# Fitting an antibody to a loop and strand of a DUF3303 protein

A loop tryptophan, together with a proline and two phenylalanines, forms a hydrophobic patch in an otherwise largely polar, acidic site. The target is a DUF3303 domain-containing protein from Actinomycetes, and the binder is an antibody Fv. All structures here are computer models, and the binding effects are predicted from them rather than measured.

Target sequence: MKYVISWLAKPSLGEAEIARSLQVFGKWTPSETVTFEQFLGRADARGGFAVVTTDDVNAVVRDMAIFGTWFDMDVVPVVEVGDLAAISGEALAFIASVG

Starting design: VH: QVQLVQSGAEVKKPGASVKVSCKASGYTFTKHDMHWVRQAPGQGLEWMGHIVIVMDYTKYAPRLQDRVTMTRDTSTSTVYMELSSLRSEDTAVYYCARGQTSDDDSDYAFAYWGQGTTVTVSS VL: DVVMTQSPLSLPVTLGQPASISCKSSQSLLSSSGINYLNWFQQRPGQSPRRLIYKASNRASGVPDRFSGSGSGTDFTLKISRVEAEDVGVYYCMQSLHSPRTFGQGTRLEIK

H: and L: mark the binder's heavy and light chains, while target residues have no prefix. Numbering is sequential along each chain and follows no antibody scheme.

## The heavy chain, from hydrophobic patch to strand

Design 1 changes M to V at position H:55 and T to Q at position H:101. The model suggests that the pair leaves affinity lower than at the start. In CDR-H2, H:M55 nestles against W28, P30, F36 and F39, while H:T101 in CDR-H3 only grazes T35 and T53. Valine may be too short for that patch, but the variant cannot be placed reliably, and either change could be responsible.

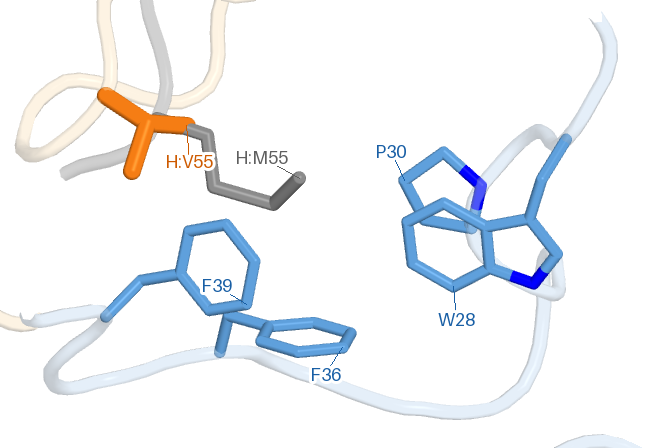
M to V at position H:55, overlaid on the earlier pose, with the old side chain gray, the new one orange and target residues W28, P30, F36 and F39 blue. Here and below, any dashes link polar atoms that lie close in one sampled model; the text counts only contacts that most of the models share.

Design 2, with M to W at position H:55 and D to Y at position H:103, is predicted to bind less strongly. H:D103 hydrogen-bonds to the backbone of M1 but lies near the similarly charged D55. Tyrosine would remove that repulsion while risking the bond, and tryptophan may crowd the patch. Without a trustworthy pose these remain guesses, and the start stays the running best.

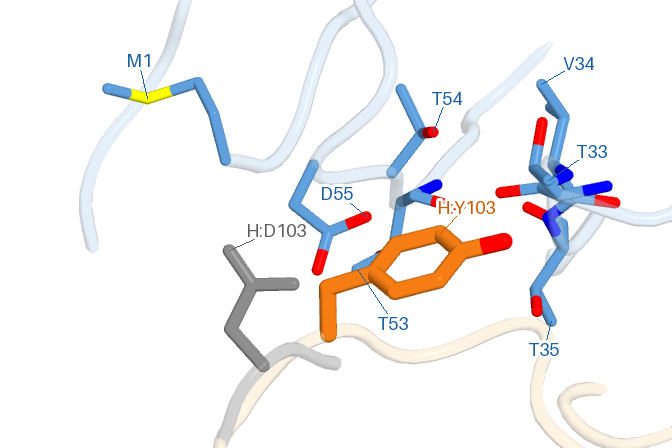
D to Y at position H:103, overlaid on the earlier pose near M1, T53 and D55.

Design 3 changes V to R at position H:52 and Q to H at position H:100. With both in place, the modelled binder engages the target better than the running best. Valine merely brushes F36, whereas arginine rests on P30 and hydrogen-bonds to the backbones of P30, S31 and V34, a natural job for a long side chain rich in donors. At H:100, a faint touch on T35 becomes a hydrogen bond from the binder's backbone. Both changes carry forward, though this comparison cannot divide the credit.

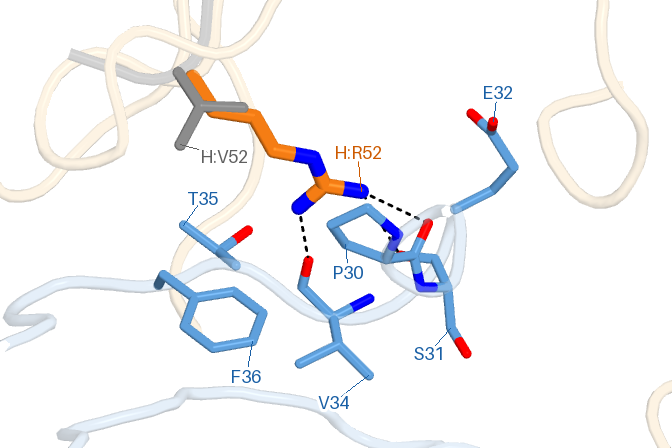
V to R at position H:52, with P30, S31, V34 and F36.

## CDR-L1 and the aspartate pair

Design 4 changes S to Y at position L:31. Put simply, this binder is expected to stick less tightly. Serine hardly reaches D56, and tyrosine lies against both T33 and D56. However, L:S32 loses its hydrogen bonding to N58, and L:S33 its bond to D56. The ring seems to gain packing at its polar neighbours' expense, so the serine stays.

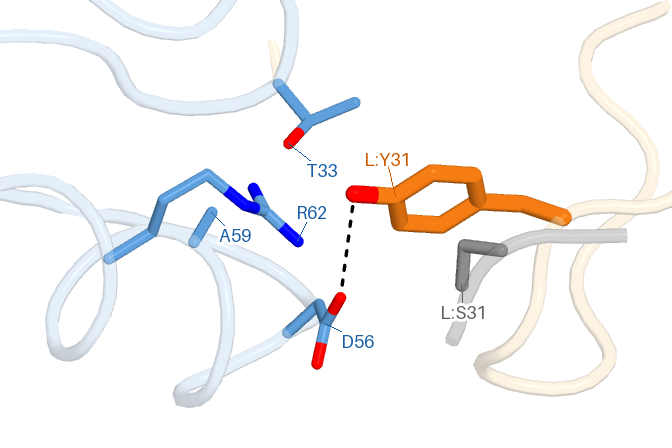
S to Y at position L:31, with T33, D56, A59 and R62.

Design 5 changes Y to K at position L:37, and the computed effect on binding is strongly negative. The tyrosine leans on T33 and hydrogen-bonds to D55. Lysine looks attractive beside an aspartate, yet the variant has no dependable pose. A flexible charged chain apparently cannot replace a ring that both packs and holds a hydroxyl in place.

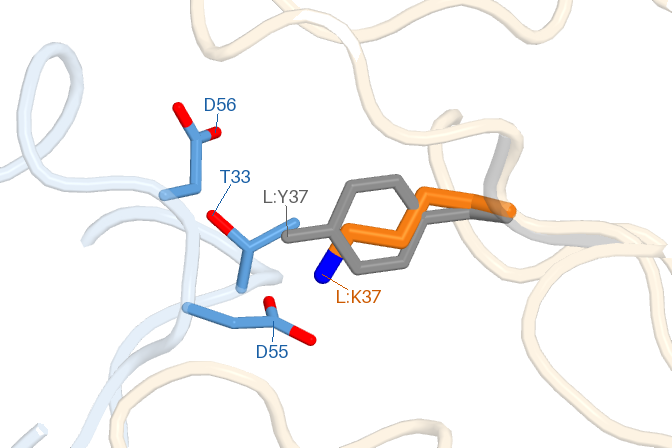
Y to K at position L:37, overlaid on the earlier pose near T33, D55 and D56.

## CDR-H2 and CDR-L1 across the site

Design 6 reverts R to V at position H:52, and the model suggests that affinity stays about where it was. Arginine's backbone bonds give way to a glancing contact with F36, while H:T101 gains a bond to the backbone of T33. This points to H:H100 as the main source of design 3's gain. Design 3 remains the running best, arginine included.

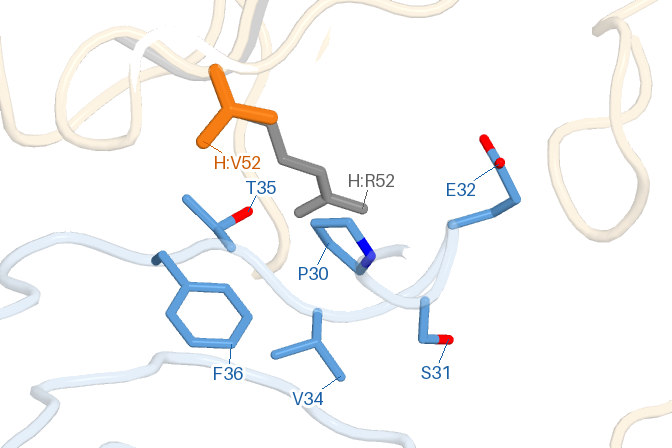
R to V at position H:52, with P30, S31, V34 and F36.

Design 7, the variant with S to H at position L:32, is predicted to bind about as strongly. Serine hydrogen-bonds to N58 through both backbone and side chain, while histidine only skims it. Those bonds may matter little, or a new bond from H:T101 to the T33 backbone may compensate. The change is not kept.

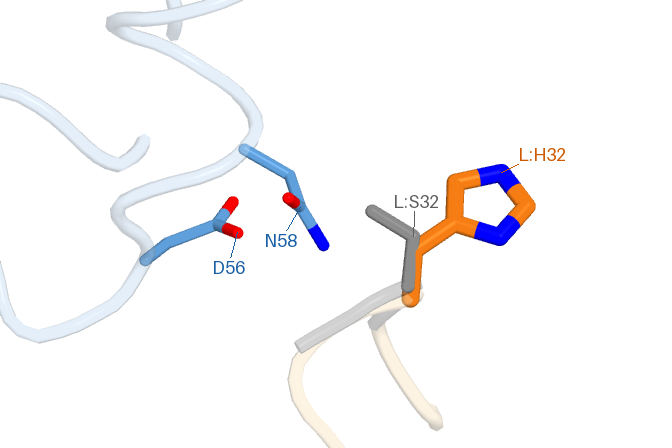
S to H at position L:32, with D56 and N58.

Design 8 changes M to I at position H:55 and S to N at position L:33. With these in place, predicted engagement is far worse than for the running best. Methionine spans the hydrophobic patch, and the small serine hydrogen-bonds to D56 and N58. A branched isoleucine or a larger asparagine could spoil either fit, but no reliable pose emerges to show which.

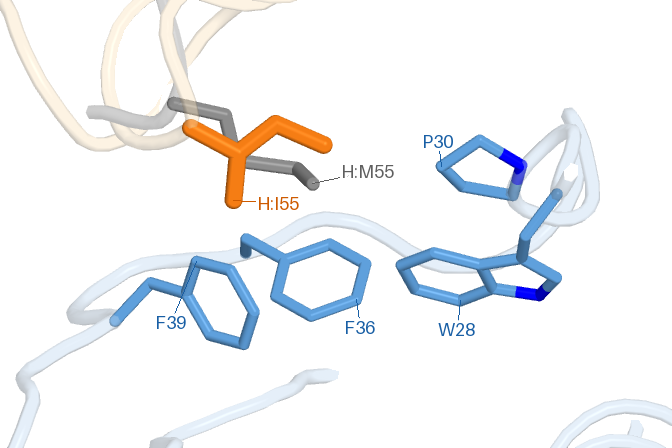
M to I at position H:55, with W28, P30, F36 and F39.

## Heavy-chain positions near T35 and E32

Design 9 changes D to N at position H:33, in CDR-H1. In short, the binder is expected to stick more tightly, and it becomes the running best. Both residues scarcely touch T35, so the contacts do not explain the gain. Removing a negative charge near an acidic surface is one plausible reason.

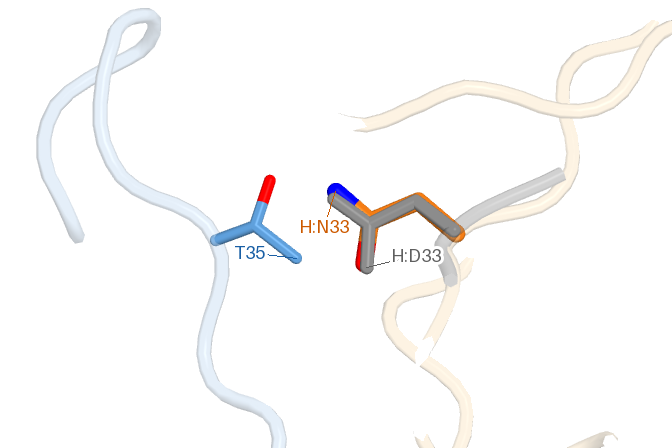
D to N at position H:33, with T35.

Design 10 changes G to Y at position H:99, with a positive predicted effect on binding. Glycine makes no consistent target contact and tyrosine only just reaches E32, but the adjacent H:H100 now settles against E37. The benefit may therefore be indirect, with a less flexible residue shaping CDR-H3. This design takes over as the running best.

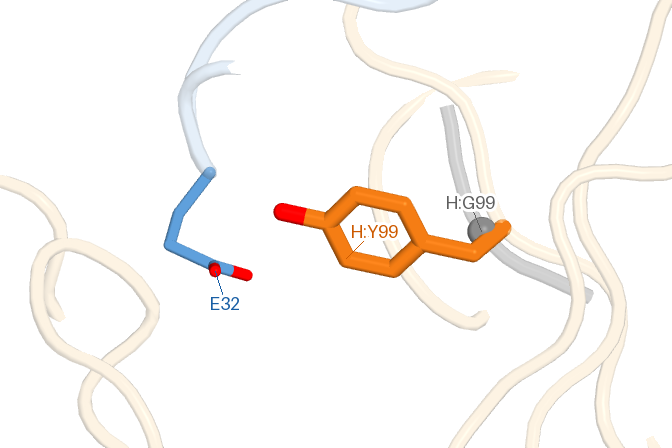
G to Y at position H:99, with E32.

## Along the target from W28 to F39

Design 11 again changes R to V at position H:52, and this time the model suggests lower affinity. As before, valine gives up the packing on P30 and the backbone bonds to P30, S31 and V34. Unlike in design 6, no new contact appears elsewhere. Arginine's value seems to depend on the surrounding sequence, and it stays.

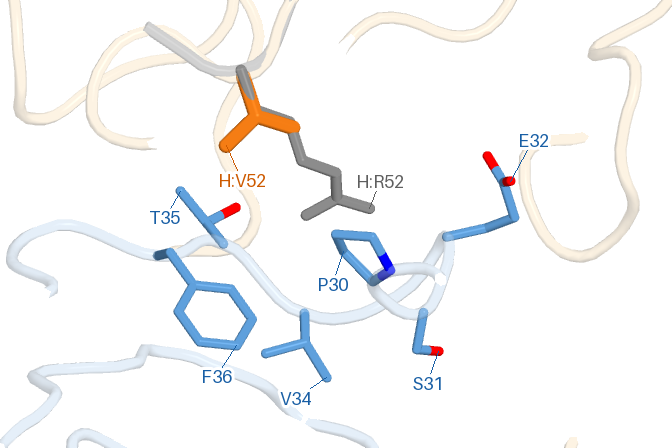
R to V at position H:52, beside the target stretch from P30 to F36.

Design 12, carrying H to F at position H:100, is expected to bind less strongly. Either ring lies against T35, E37 and T53, but only histidine hydrogen-bonds to E37. Since that packing survives, and L:K55 even adds some against D55, the loss probably reflects an apolar ring leaving the carboxylate without its partner.

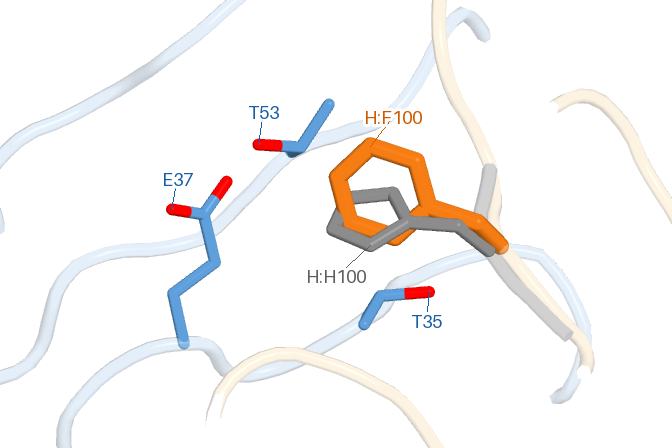
H to F at position H:100, with T35, E37 and T53.

Design 13 changes T to F at position H:101, and its modelled grip on the target is worse than that of the running best. By now the threonine sits against T33 and hydrogen-bonds to the T35 side chain and the backbones of T35 and T53. Phenylalanine keeps the bond from its own backbone to T35 and covers E32, T33 and V34, but it has no hydroxyl, and H:H100 loses its packing on E37. Friendlier contacts around D55, including a bond from H:Y108, apparently do not make up the difference.

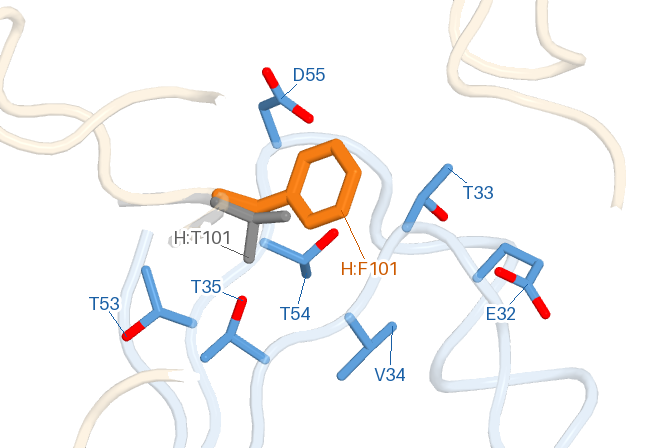
T to F at position H:101, with E32, T33, V34, T35 and T53.

Design 14 changes M to I at position H:55 and S to H at position L:33. Put simply, the prediction is a looser hold. Isoleucine retains F36 and F39 but misses W28 and P30, which fits the idea that methionine's reach matters. Histidine stays against D56 but lacks serine's hydrogen bond to it. Either loss could account for the result.

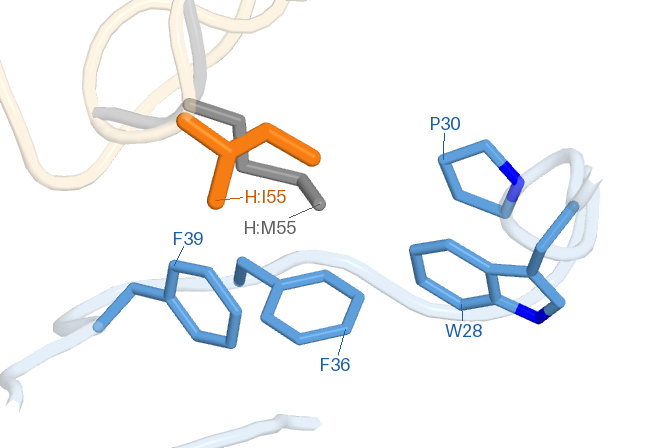
M to I at position H:55, beside W28, P30, F36 and F39.

Design 15 changes R to I at position H:52 and H to Q at position H:100, and the computed effect on binding is negative. Isoleucine still touches P30, but its side chain cannot bond to the loop's backbone. Glutamine packs against T35 and bonds to it, while giving up E37 and T53. Together these losses seem to outweigh new contacts from H:Y108 and L:K55 to D55.

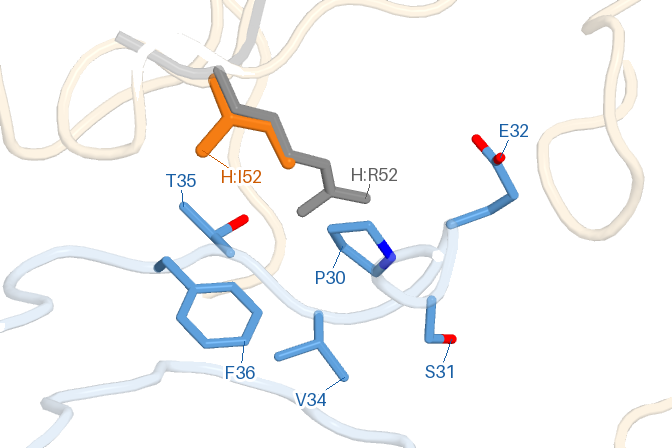
R to I at position H:52, with P30, S31, V34 and F36.

## The whole interface

Design 10 is the best of the series and is predicted to bind far better than the start. It carries D to N at position H:33, V to R at position H:52, G to Y at position H:99 and Q to H at position H:100.

Final design: VH: QVQLVQSGAEVKKPGASVKVSCKASGYTFTKHNMHWVRQAPGQGLEWMGHIRIVMDYTKYAPRLQDRVTMTRDTSTSTVYMELSSLRSEDTAVYYCARYHTSDDDSDYAFAYWGQGTTVTVSS VL: DVVMTQSPLSLPVTLGQPASISCKSSQSLLSSSGINYLNWFQQRPGQSPRRLIYKASNRASGVPDRFSGSGSGTDFTLKISRVEAEDVGVYYCMQSLHSPRTFGQGTRLEIK

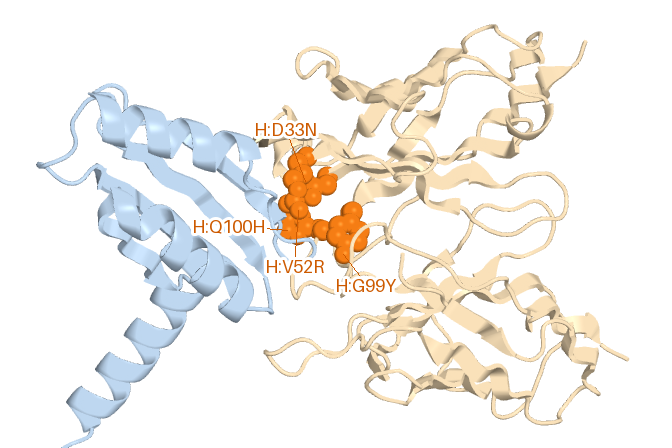
The final complex, with the target pale blue, the binder pale orange and side chains that differ from the start as orange spheres.

For the patch around W28, the predictions favor a long, unbranched methionine at H:55, although its replacements all come paired with other changes. Along the neighbouring loop and strand they favor side chains that both pack and hydrogen-bond: histidine at H:100, threonine at H:101 and, in the final sequence context, arginine at H:52. A neutral asparagine at H:33 and a tyrosine at H:99 help despite little direct contact.

On the light chain, the predictions favor tyrosine at L:37 against T33 and D55, a small serine at L:31 and, less certainly, another at L:33, while L:32 tolerates histidine. They argue against trading well-placed hydrogen bonds for extra aromatic bulk, and against replacing a fitted tyrosine with lysine just because the target is acidic.